Mutations at the interface between a minibinder and a DUF7768 protein

The binder covered a surface of loops and helices on a DUF7768 domain-containing protein from Actinomycetes, where a phenylalanine, two tyrosines and a histidine lay among acidic and basic side chains. All structures and binding outcomes described here were predicted computationally rather than measured.

The target sequence was: MVDDRKLIIYTAQSKHFFYCRDAVCEFVFHMGAVPLNPFRVFDYFLSDRVSRDVVRDGNRRIIEASDEVWVFGQELADGVILEIALATRLAKPLRYFSIGARAADIGPIPPGQLTVEDEVLMMSGLDEPQIRQHIVEQSTETIISAMGRARELSGI

The starting minibinder, 89 residues long, was: SERKKAKIKKQFEDFVKLYLELAKERNPDNPEAIKVVEEAKPVHLKKHDEKLAKGMTLNESVKLQMKFEAIADAGDDAGKAFEQFEKDN

Predicted structure:
């Protein structure tokens, strides 16, 4: 039986680009899929009305329920890298895009052109070539472990 | 750090500039609301600079973005939303 239901897409993006969340969702709809954007589902961490760890656990469960994970932004924050590593562990297809405040400004980025925020380099102790290799090879869990955050990948 | 402060400052400035342009695109028939958003822009920039000088975090900066978004998205209620912002901040 052919499944012709629209795909459900977890849209991974940095909180630095919170204001782009609607453009990201619009882009996903234009691509013929259904977006699940954490900054529309939970707003900005539910305005801290619950702990951020609870919100992040909710994001994990949303990724588990999604068909694919699409990543928005050329410069990856640590939280986005964690979500990429989780998606890889869960065997979710990954796609990479730029980010912008208008859907028309969003387009595909080759994984070899992705970068990471300075904090990721500092906390992991990895250099840019090592980071790029892990992104391309889909071994971003190694980046997370190098930052001392391997336990954040544990769980369901 | 000075680098993180500069990044947060630039991000907020880019956000306010861009979001005002989006508000104009989305509300071509409501110039009164847009005038309020235009008046709110320098107020939010000044407040952000003041808070950043006192050690504001990225999280707090994003919450200030959300307050500007609320004004820009309020339509006929933009004046009330801006008055409430000034009262609370």
């Amino acid at each position: 039986m052919v499944d012709d239901r629209k795909l459900i897409i977890y849209t991974a993006q940095s909180k630095h680009f919170f204001y782009c969340r609607d453009a990201v969702c619009e882009f996903v709809f234009h691509m013929g899929a259904v977006p699940l954007n954490p900054f529309r589902v939970f707003d900005y961490f539910l305005s801290d009305r619950v702990s951020r760890d609870v919100v992040r656990d909710g994001n994990r469960r949303i990724i588990e329920a999604s068909d694919e994970v699409w990543v928005f932004g050329q410069e990856l924050a640590d939280g986005v890298i964690l979500e990429i590593a989780l998606a890889t562990r869960l065997a979710k297809p990954l796609r990479y895009f730029s980010i912008g405040a208008r859907a028309a400004d969003i387009g595909p980025i080759p994984p070899g052109q992705l970068t990471v925020e300075d904090e990721v380099l500092m906390m992991s102790g990895l250099d840019e070539p090592q980071i790029r290799q892990h992104i391309v090879e889909q071994s971003t869990e190694t980046i997370i472990s190098a930052m001392g955050r391997a336990r954040e990948l544990s769980g369901i | 750090s000075e680098r993180k402060k500069a990044k947060i400052k630039k991000q907020f400035e880019d956000f306010v500039k861009l979001y005002l342009e989006l508000a104009k695109e989305r509300n071509p028939d409501n110039p009164e609301a847009i005038k309020v958003v235009e008046e709110a822009k320098p107020v939010h920039l000044k407040k952000h600079d003041e808070k950043l000088a006192k050690g504001m975090t990225l999280n707090e900066s994003v919450k200030l973005q959300m307050k500007f978004e609320a004004i820009a998205d309020a339509g006929d209620d933009a004046g009330k939303a801006f008055e409430q912002f000034e009262k609370d901040n």

The binder met this surface with helices 1 and 3. Each design was made from, and compared with, the best one up to that point, called the template. Residues below belong to the binder unless assigned to the target.

The first design, E69Y, replaced a helix 3 glutamate that formed a salt bridge with target Arg21. The change seemed to hurt predicted binding. Tyr69 only grazed target Arg21, Asp22 and Arg40, and Leu22 lost its packing against target Arg102. A neutral ring probably could not make up for the missing charge pair.

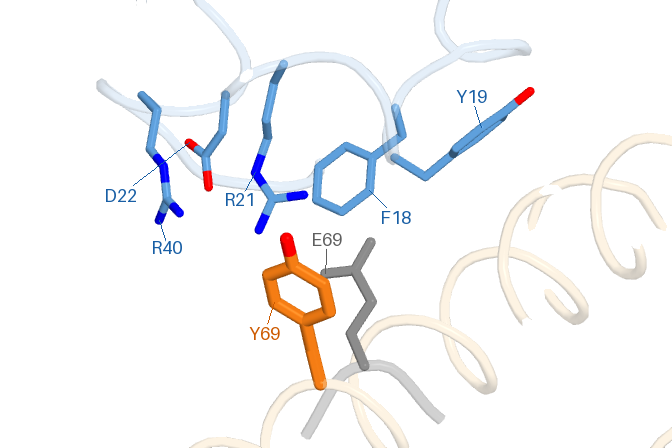
E69Y beside target Arg21, Asp22 and Arg40, with the old side chain in gray, the new one in orange and target residues in blue. Dashes in these pictures mark polar contacts in a single prediction; the description keeps to bonds found in a majority of the models.

In helix 1, Q11T replaced a glutamine that lay against target His16 and hydrogen-bonded to both its side chain and its backbone. Our model estimated that the mutation boosted binding, and this design became the template. Thr11 made only light contact with target His16 and Tyr19, so the contacts did not explain the gain. A shorter side chain may simply have been easier to accommodate.

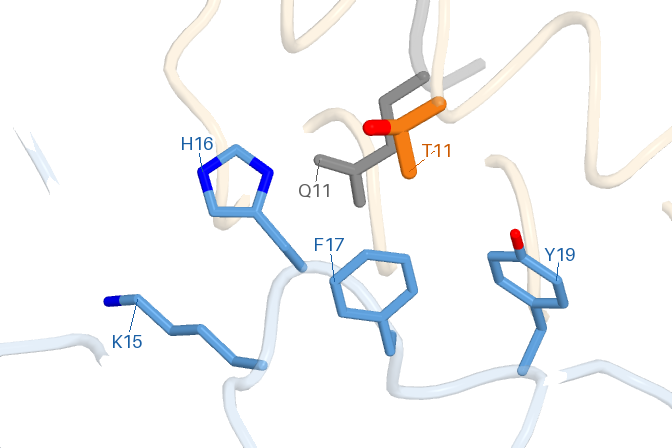
Q11T near target Lys15, His16, Phe17 and Tyr19.

L58S altered a helix 3 leucine that rested on target Lys15 and His16. The variant was predicted to associate about as readily as the template, which was kept. Ser58 scarcely reached either residue, and Lys7 stopped packing against target His16, suggesting that these contacts contributed little.

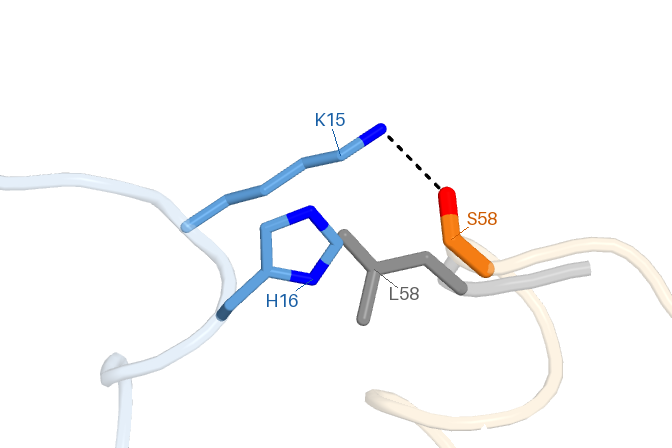
L58S beside target Lys15 and His16.

The next design combined T11S with N59D. Thr11 had brushed target His16 and Tyr19, while Asn59, in helix 3, had hydrogen-bonded to target Lys15, Tyr44 and Arg52. The pair seemed to help predicted binding, and both mutations were carried forward. Ser11 hydrogen-bonded to the backbone of target His16. Asp59 kept the hydrogen bond and packing with target Tyr44 and formed salt bridges with target Lys15 and Arg52, while Leu18 replaced Leu22 against target Arg102. A carboxylate plausibly suited a site flanked by positive charges, although the effects of the two mutations could not be separated.

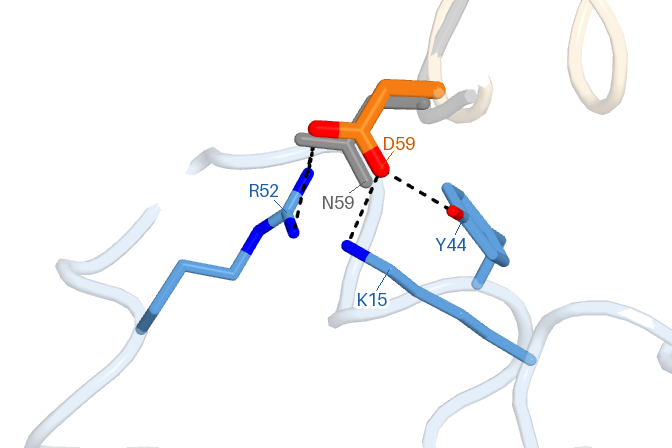
N59D among target Lys15, Tyr44 and Arg52.

D59M then exchanged that aspartate, with its links to target Lys15, Tyr44 and Arg52, for methionine. Our model estimated that this greatly diminished binding. Met59 lay against target Tyr44, Ser47 and Asp48 but retained none of the polar bonds. Leu18 and Glu21 also lost their interactions with target Arg102, as did Lys63 with target Asp48. Nonpolar packing was apparently a poor substitute for charge pairing here.

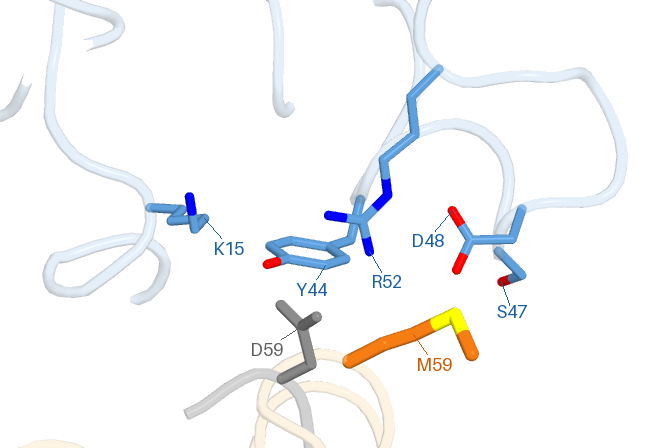
D59M with target Lys15, Tyr44, Ser47, Asp48 and Arg52.

L22W enlarged a helix 1 residue that by now only skimmed target Arg102. The variant was predicted to associate less readily than the template. Trp22 found no lasting partner on the target, and although Asp14 gained a hydrogen bond to target Tyr19, Leu18 no longer packed against target Arg102. The bulky indole may have disturbed its neighbors without adding a contact of its own.

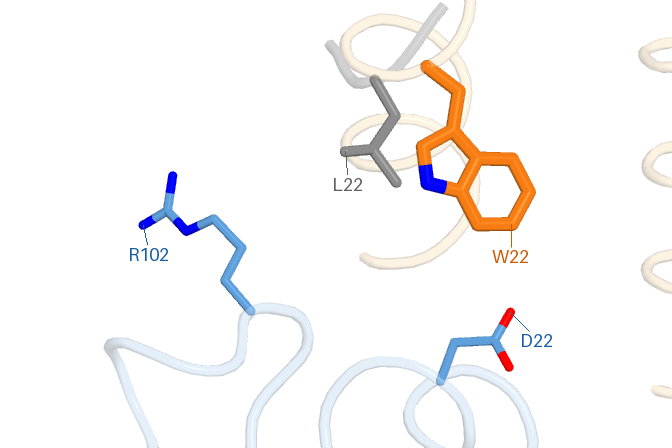
L22W near target Asp22 and Arg102.

K7W and D59Y together replaced Lys7 in helix 1, which paired with target Glu75, and Asp59, which paired with target Lys15 and Arg52. The changes seemed to hurt predicted binding severely. Trp7 rested on target His16 and Glu117. Tyr59 packed against target Tyr44, Phe45, Asp48 and Arg52 and made hydrogen bonds, but the salt bridges at both positions were gone. So were the Ser11 hydrogen bond and the contacts of Leu18 and Glu21 with target Arg102, where Leu22 returned. The loss at position 59 probably contributed, given the result for D59M alone.

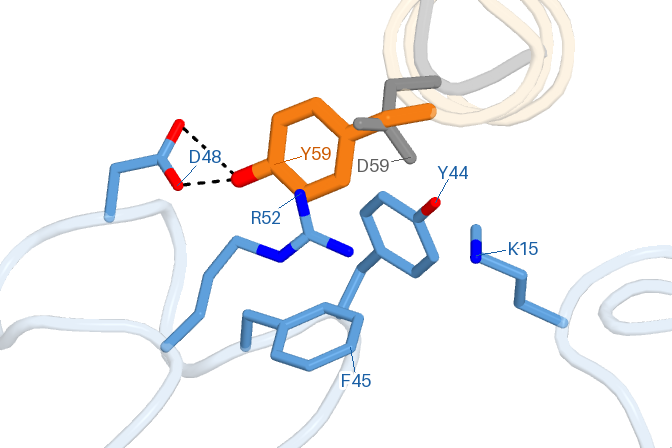
D59Y among target Lys15, Tyr44, Phe45, Asp48 and Arg52.

D14R and E21D both fell in helix 1, where Asp14 lightly touched target Tyr19 and Glu21 formed a salt bridge with target Arg102. Our model estimated that the pair diminished binding. Arg14 only brushed target Phe17 and Tyr19, and Asp21 failed to keep the bridge. Leu22 packed against target Ala101 and Arg102 as Leu18 left the latter. Aspartate may have been too short, though the charge reversal at position 14 could also have been responsible.

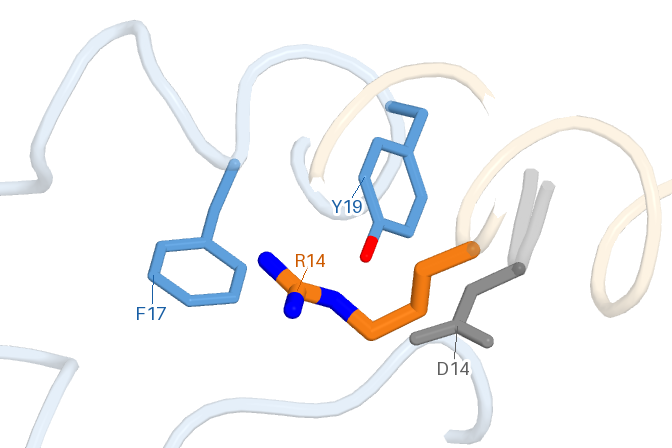
D14R beside target Phe17 and Tyr19.

Also in helix 1, K7R and F15E changed the lysine paired with target Glu75 and a phenylalanine lying against target Tyr19. The variant was predicted to associate more readily than the template and took its place. Arg7 formed salt bridges with target Glu75 and Glu117 and packed against target His16 and Glu117, while Glu15 remained against target Tyr19. The broad guanidinium group may have suited the neighboring acids, but the removal of bulk at position 15 was also a possible cause.

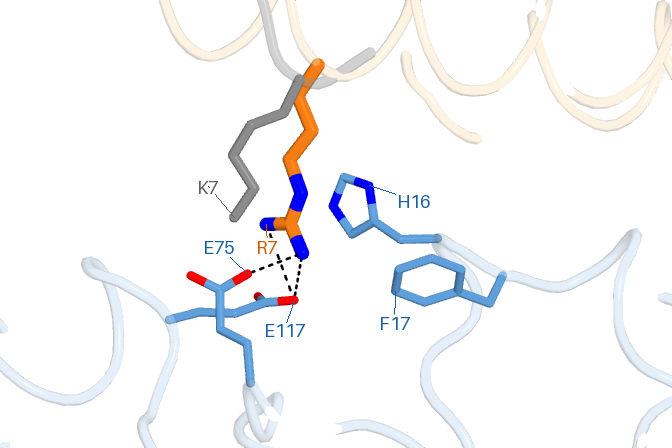
K7R with target His16, Phe17, Glu75 and Glu117.

V62R replaced a helix 3 valine seated against target Phe18 and Tyr44. The change seemed to hurt predicted binding badly. Arg62 contacted both rings, as well as target Phe39 and Lys15, but brought its positive charge close to that lysine. Repulsion and crowding in a largely aromatic site probably outweighed the added contact.

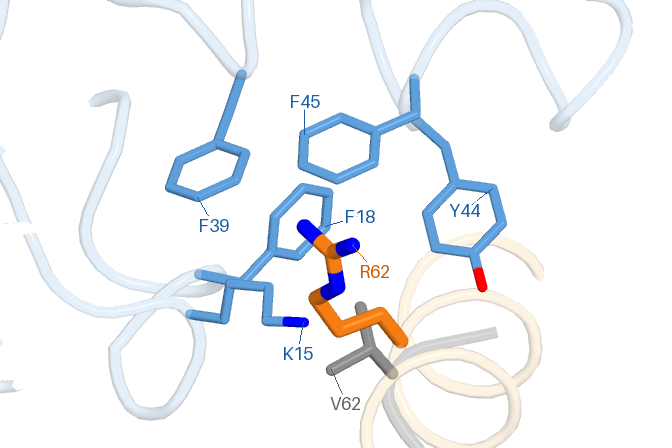
V62R among target Lys15, Phe18, Phe39 and Tyr44.

R7N removed the arginine that lay on target His16 and bridged target Glu75 and Glu117. Our model estimated that binding was essentially unchanged, and the template kept Arg7. Asn7 made only a backbone hydrogen bond with target His16. Either this bond compensated or the salt bridges were worth little, which cautioned against crediting the earlier gain to K7R alone.

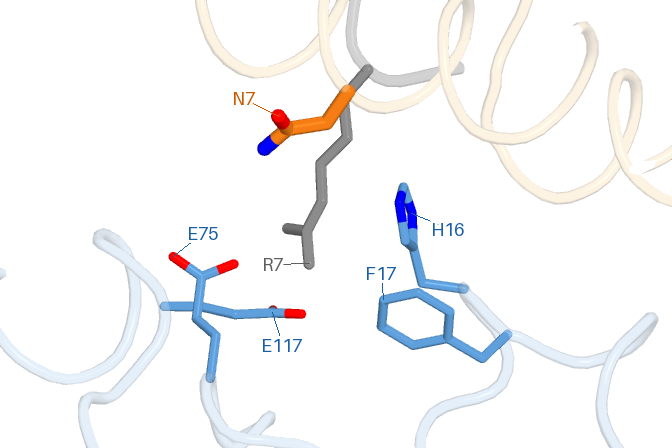
R7N near target His16, Glu75 and Glu117.

Near the start of helix 1, R3H replaced an arginine paired with target Asp118. The variant was expected to associate about as readily as the template and was not carried forward. His3 had no persistent contact with the target. The salt bridge probably added little, as is common where water competes for exposed charges.

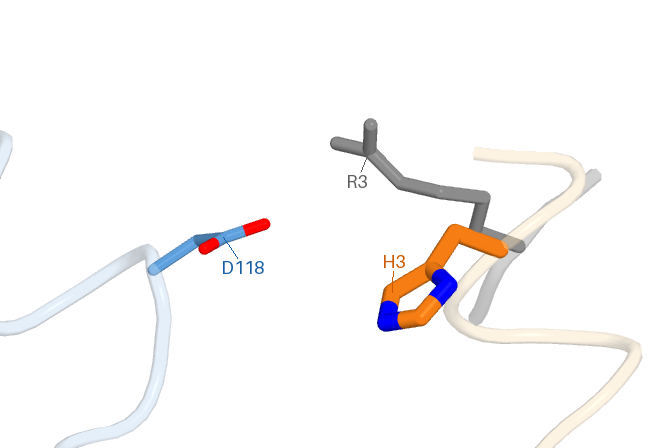
R3H near target Asp118.

Q65N shortened a helix 3 glutamine that made only glancing contact with target Phe18 and Tyr19. The change seemed to hurt predicted binding greatly. Asn65 grazed target Tyr19 alone, Leu18 lost its packing against target Arg102, and Lys63 came near the like charge of target Arg52. These modest shifts did not readily explain so large an effect.

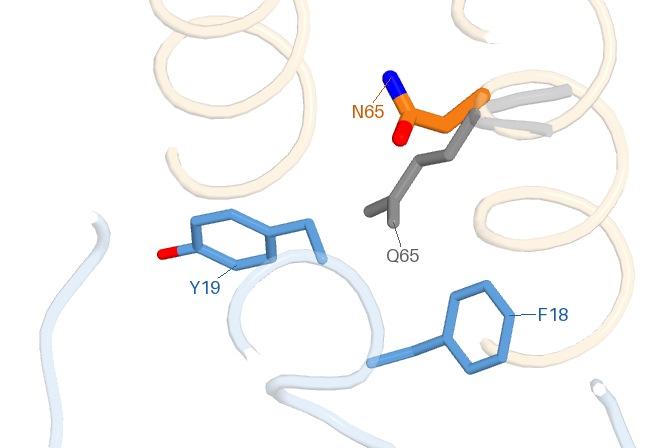
Q65N beside target Phe18 and Tyr19.

V62A trimmed the valine that packed against target Phe18 and Tyr44. Our model estimated that this diminished binding. Ala62 still met the tyrosine but no longer packed against the phenylalanine. Taken with V62R, this suggested a need for a compact nonpolar side chain large enough to reach both rings.

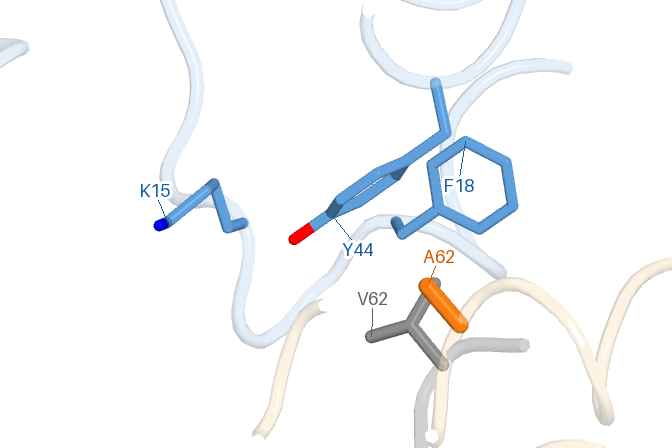
V62A with target Lys15, Phe18 and Tyr44.

One residue further along, K63H replaced a lysine that formed a salt bridge with target Asp48. The variant was predicted to associate about as readily as the template, so Lys63 stayed. His63 made only faint contact with target Tyr44 and Asp48. The value of the lysine's bridge may have been offset by the nearby positive charge of target Arg52.

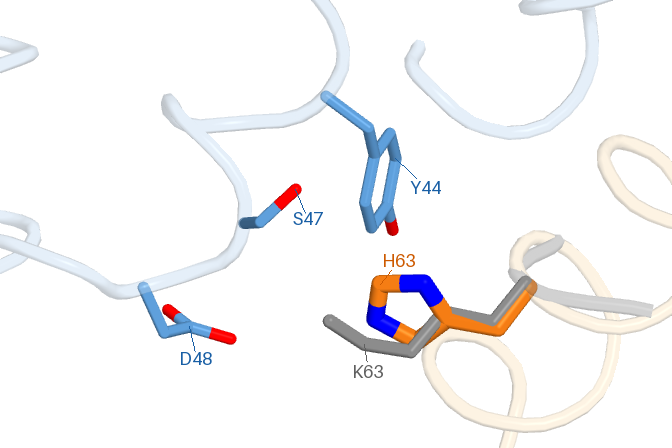
K63H near target Tyr44, Ser47 and Asp48.

E15A cut back the helix 1 glutamate lying against target Tyr19. The change seemed to help predicted binding and entered the template. Ala15 kept that contact, and Leu18 and the binder's own Tyr19 now packed against the same ring. Binder Tyr19 also hydrogen-bonded to target Arg21. A small, uncharged, helix-favoring residue probably allowed its neighbors to close around the target tyrosine.

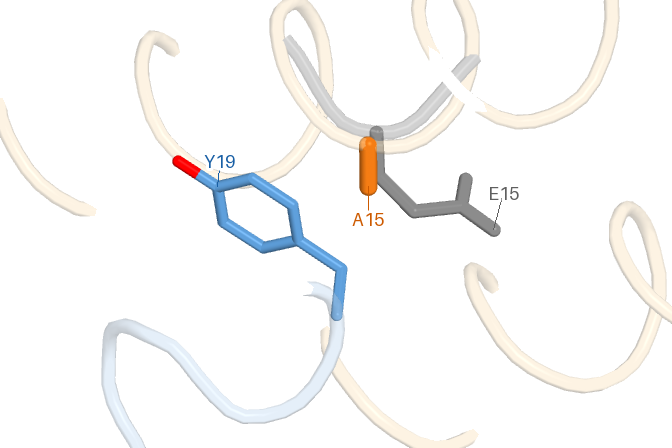
E15A beside target Tyr19.

R3P and A15G together replaced the arginine paired with target Asp118 and the alanine resting on target Tyr19. Our model estimated that they did not appreciably change binding, and neither was retained. Pro3 held no stable contact, Gly15 hardly reached the target tyrosine, and Ser11 gained packing against target His16. The result was consistent with small size mattering more at position 15 than direct contact.

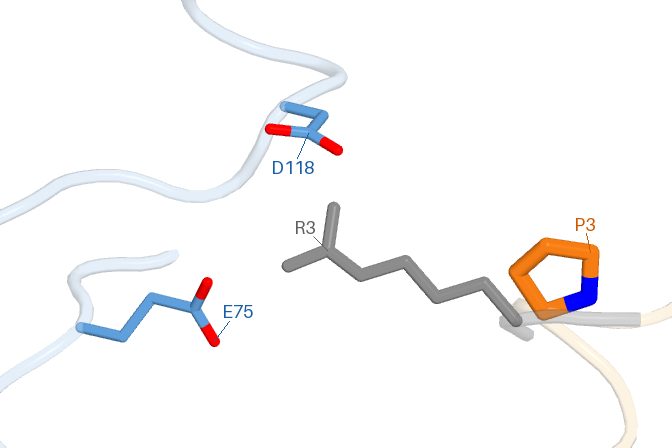
R3P near target Glu75 and Asp118.

R3S exchanged the same arginine, the partner of target Asp118, for serine. The variant was predicted to associate about as readily as the template, which remained in place. Ser3 did not engage the target consistently, again suggesting that this salt bridge was dispensable.

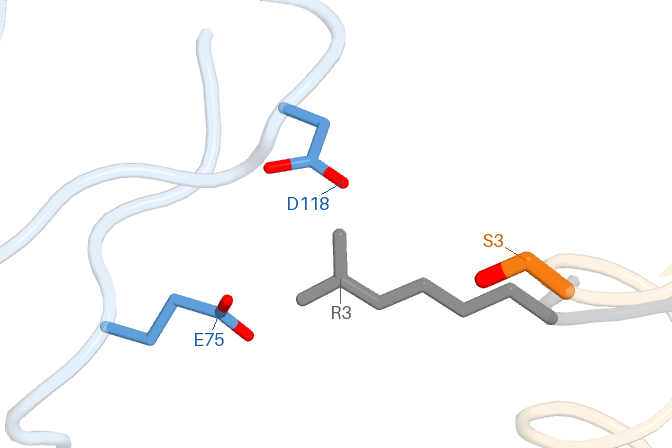
R3S near target Glu75 and Asp118.

The best design overall was the template established by E15A. It differed from the start by K7R, Q11S, F15A and N59D, and it was predicted to bind far better, with a confidently modelled interface.

Its sequence was: SERKKARIKKSFEDAVKLYLELAKERNPDNPEAIKVVEEAKPVHLKKHDEKLAKGMTLDESVKLQMKFEAIADAGDDAGKAFEQFEKDN

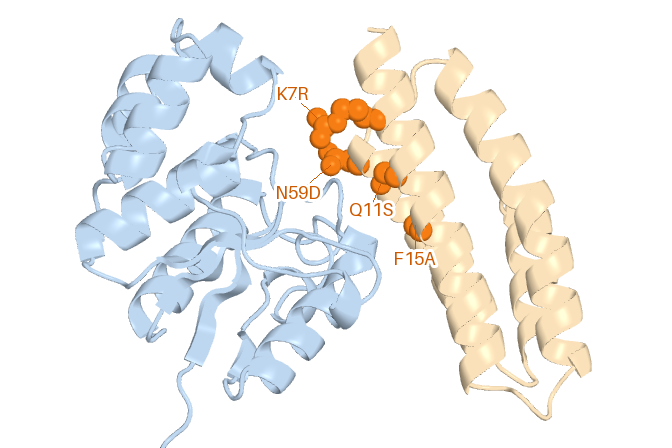
The whole final complex, with the target in pale blue, the binder in pale orange and the side chains that differ from the start as orange spheres.

Overall, the predictions favored a binder anchored through helix 3. Position 59 was best served by an aspartate reaching target Lys15, Tyr44 and Arg52, and position 62 by a valine against target Phe18 and Tyr44, rings also covered by the untested Met66. They also favored glutamate at position 69, opposite target Arg21, and glutamine over asparagine at position 65, for reasons that remained unclear.

On helix 1, the predictions favored small side chains at positions 11 and 15, facing target His16 and Tyr19, with Leu18 and binder Tyr19 packed around the target tyrosine. Less certainly, they favored a glutamate at position 21 long enough to reach target Arg102. Positions 3, 7, 58 and 63 tolerated the loss of their modelled contacts. The changes to avoid, by these predictions, were large neutral residues at position 59, a long cation or an undersized side chain at 62, shortening at 65, and aromatic bulk at 22 or 69.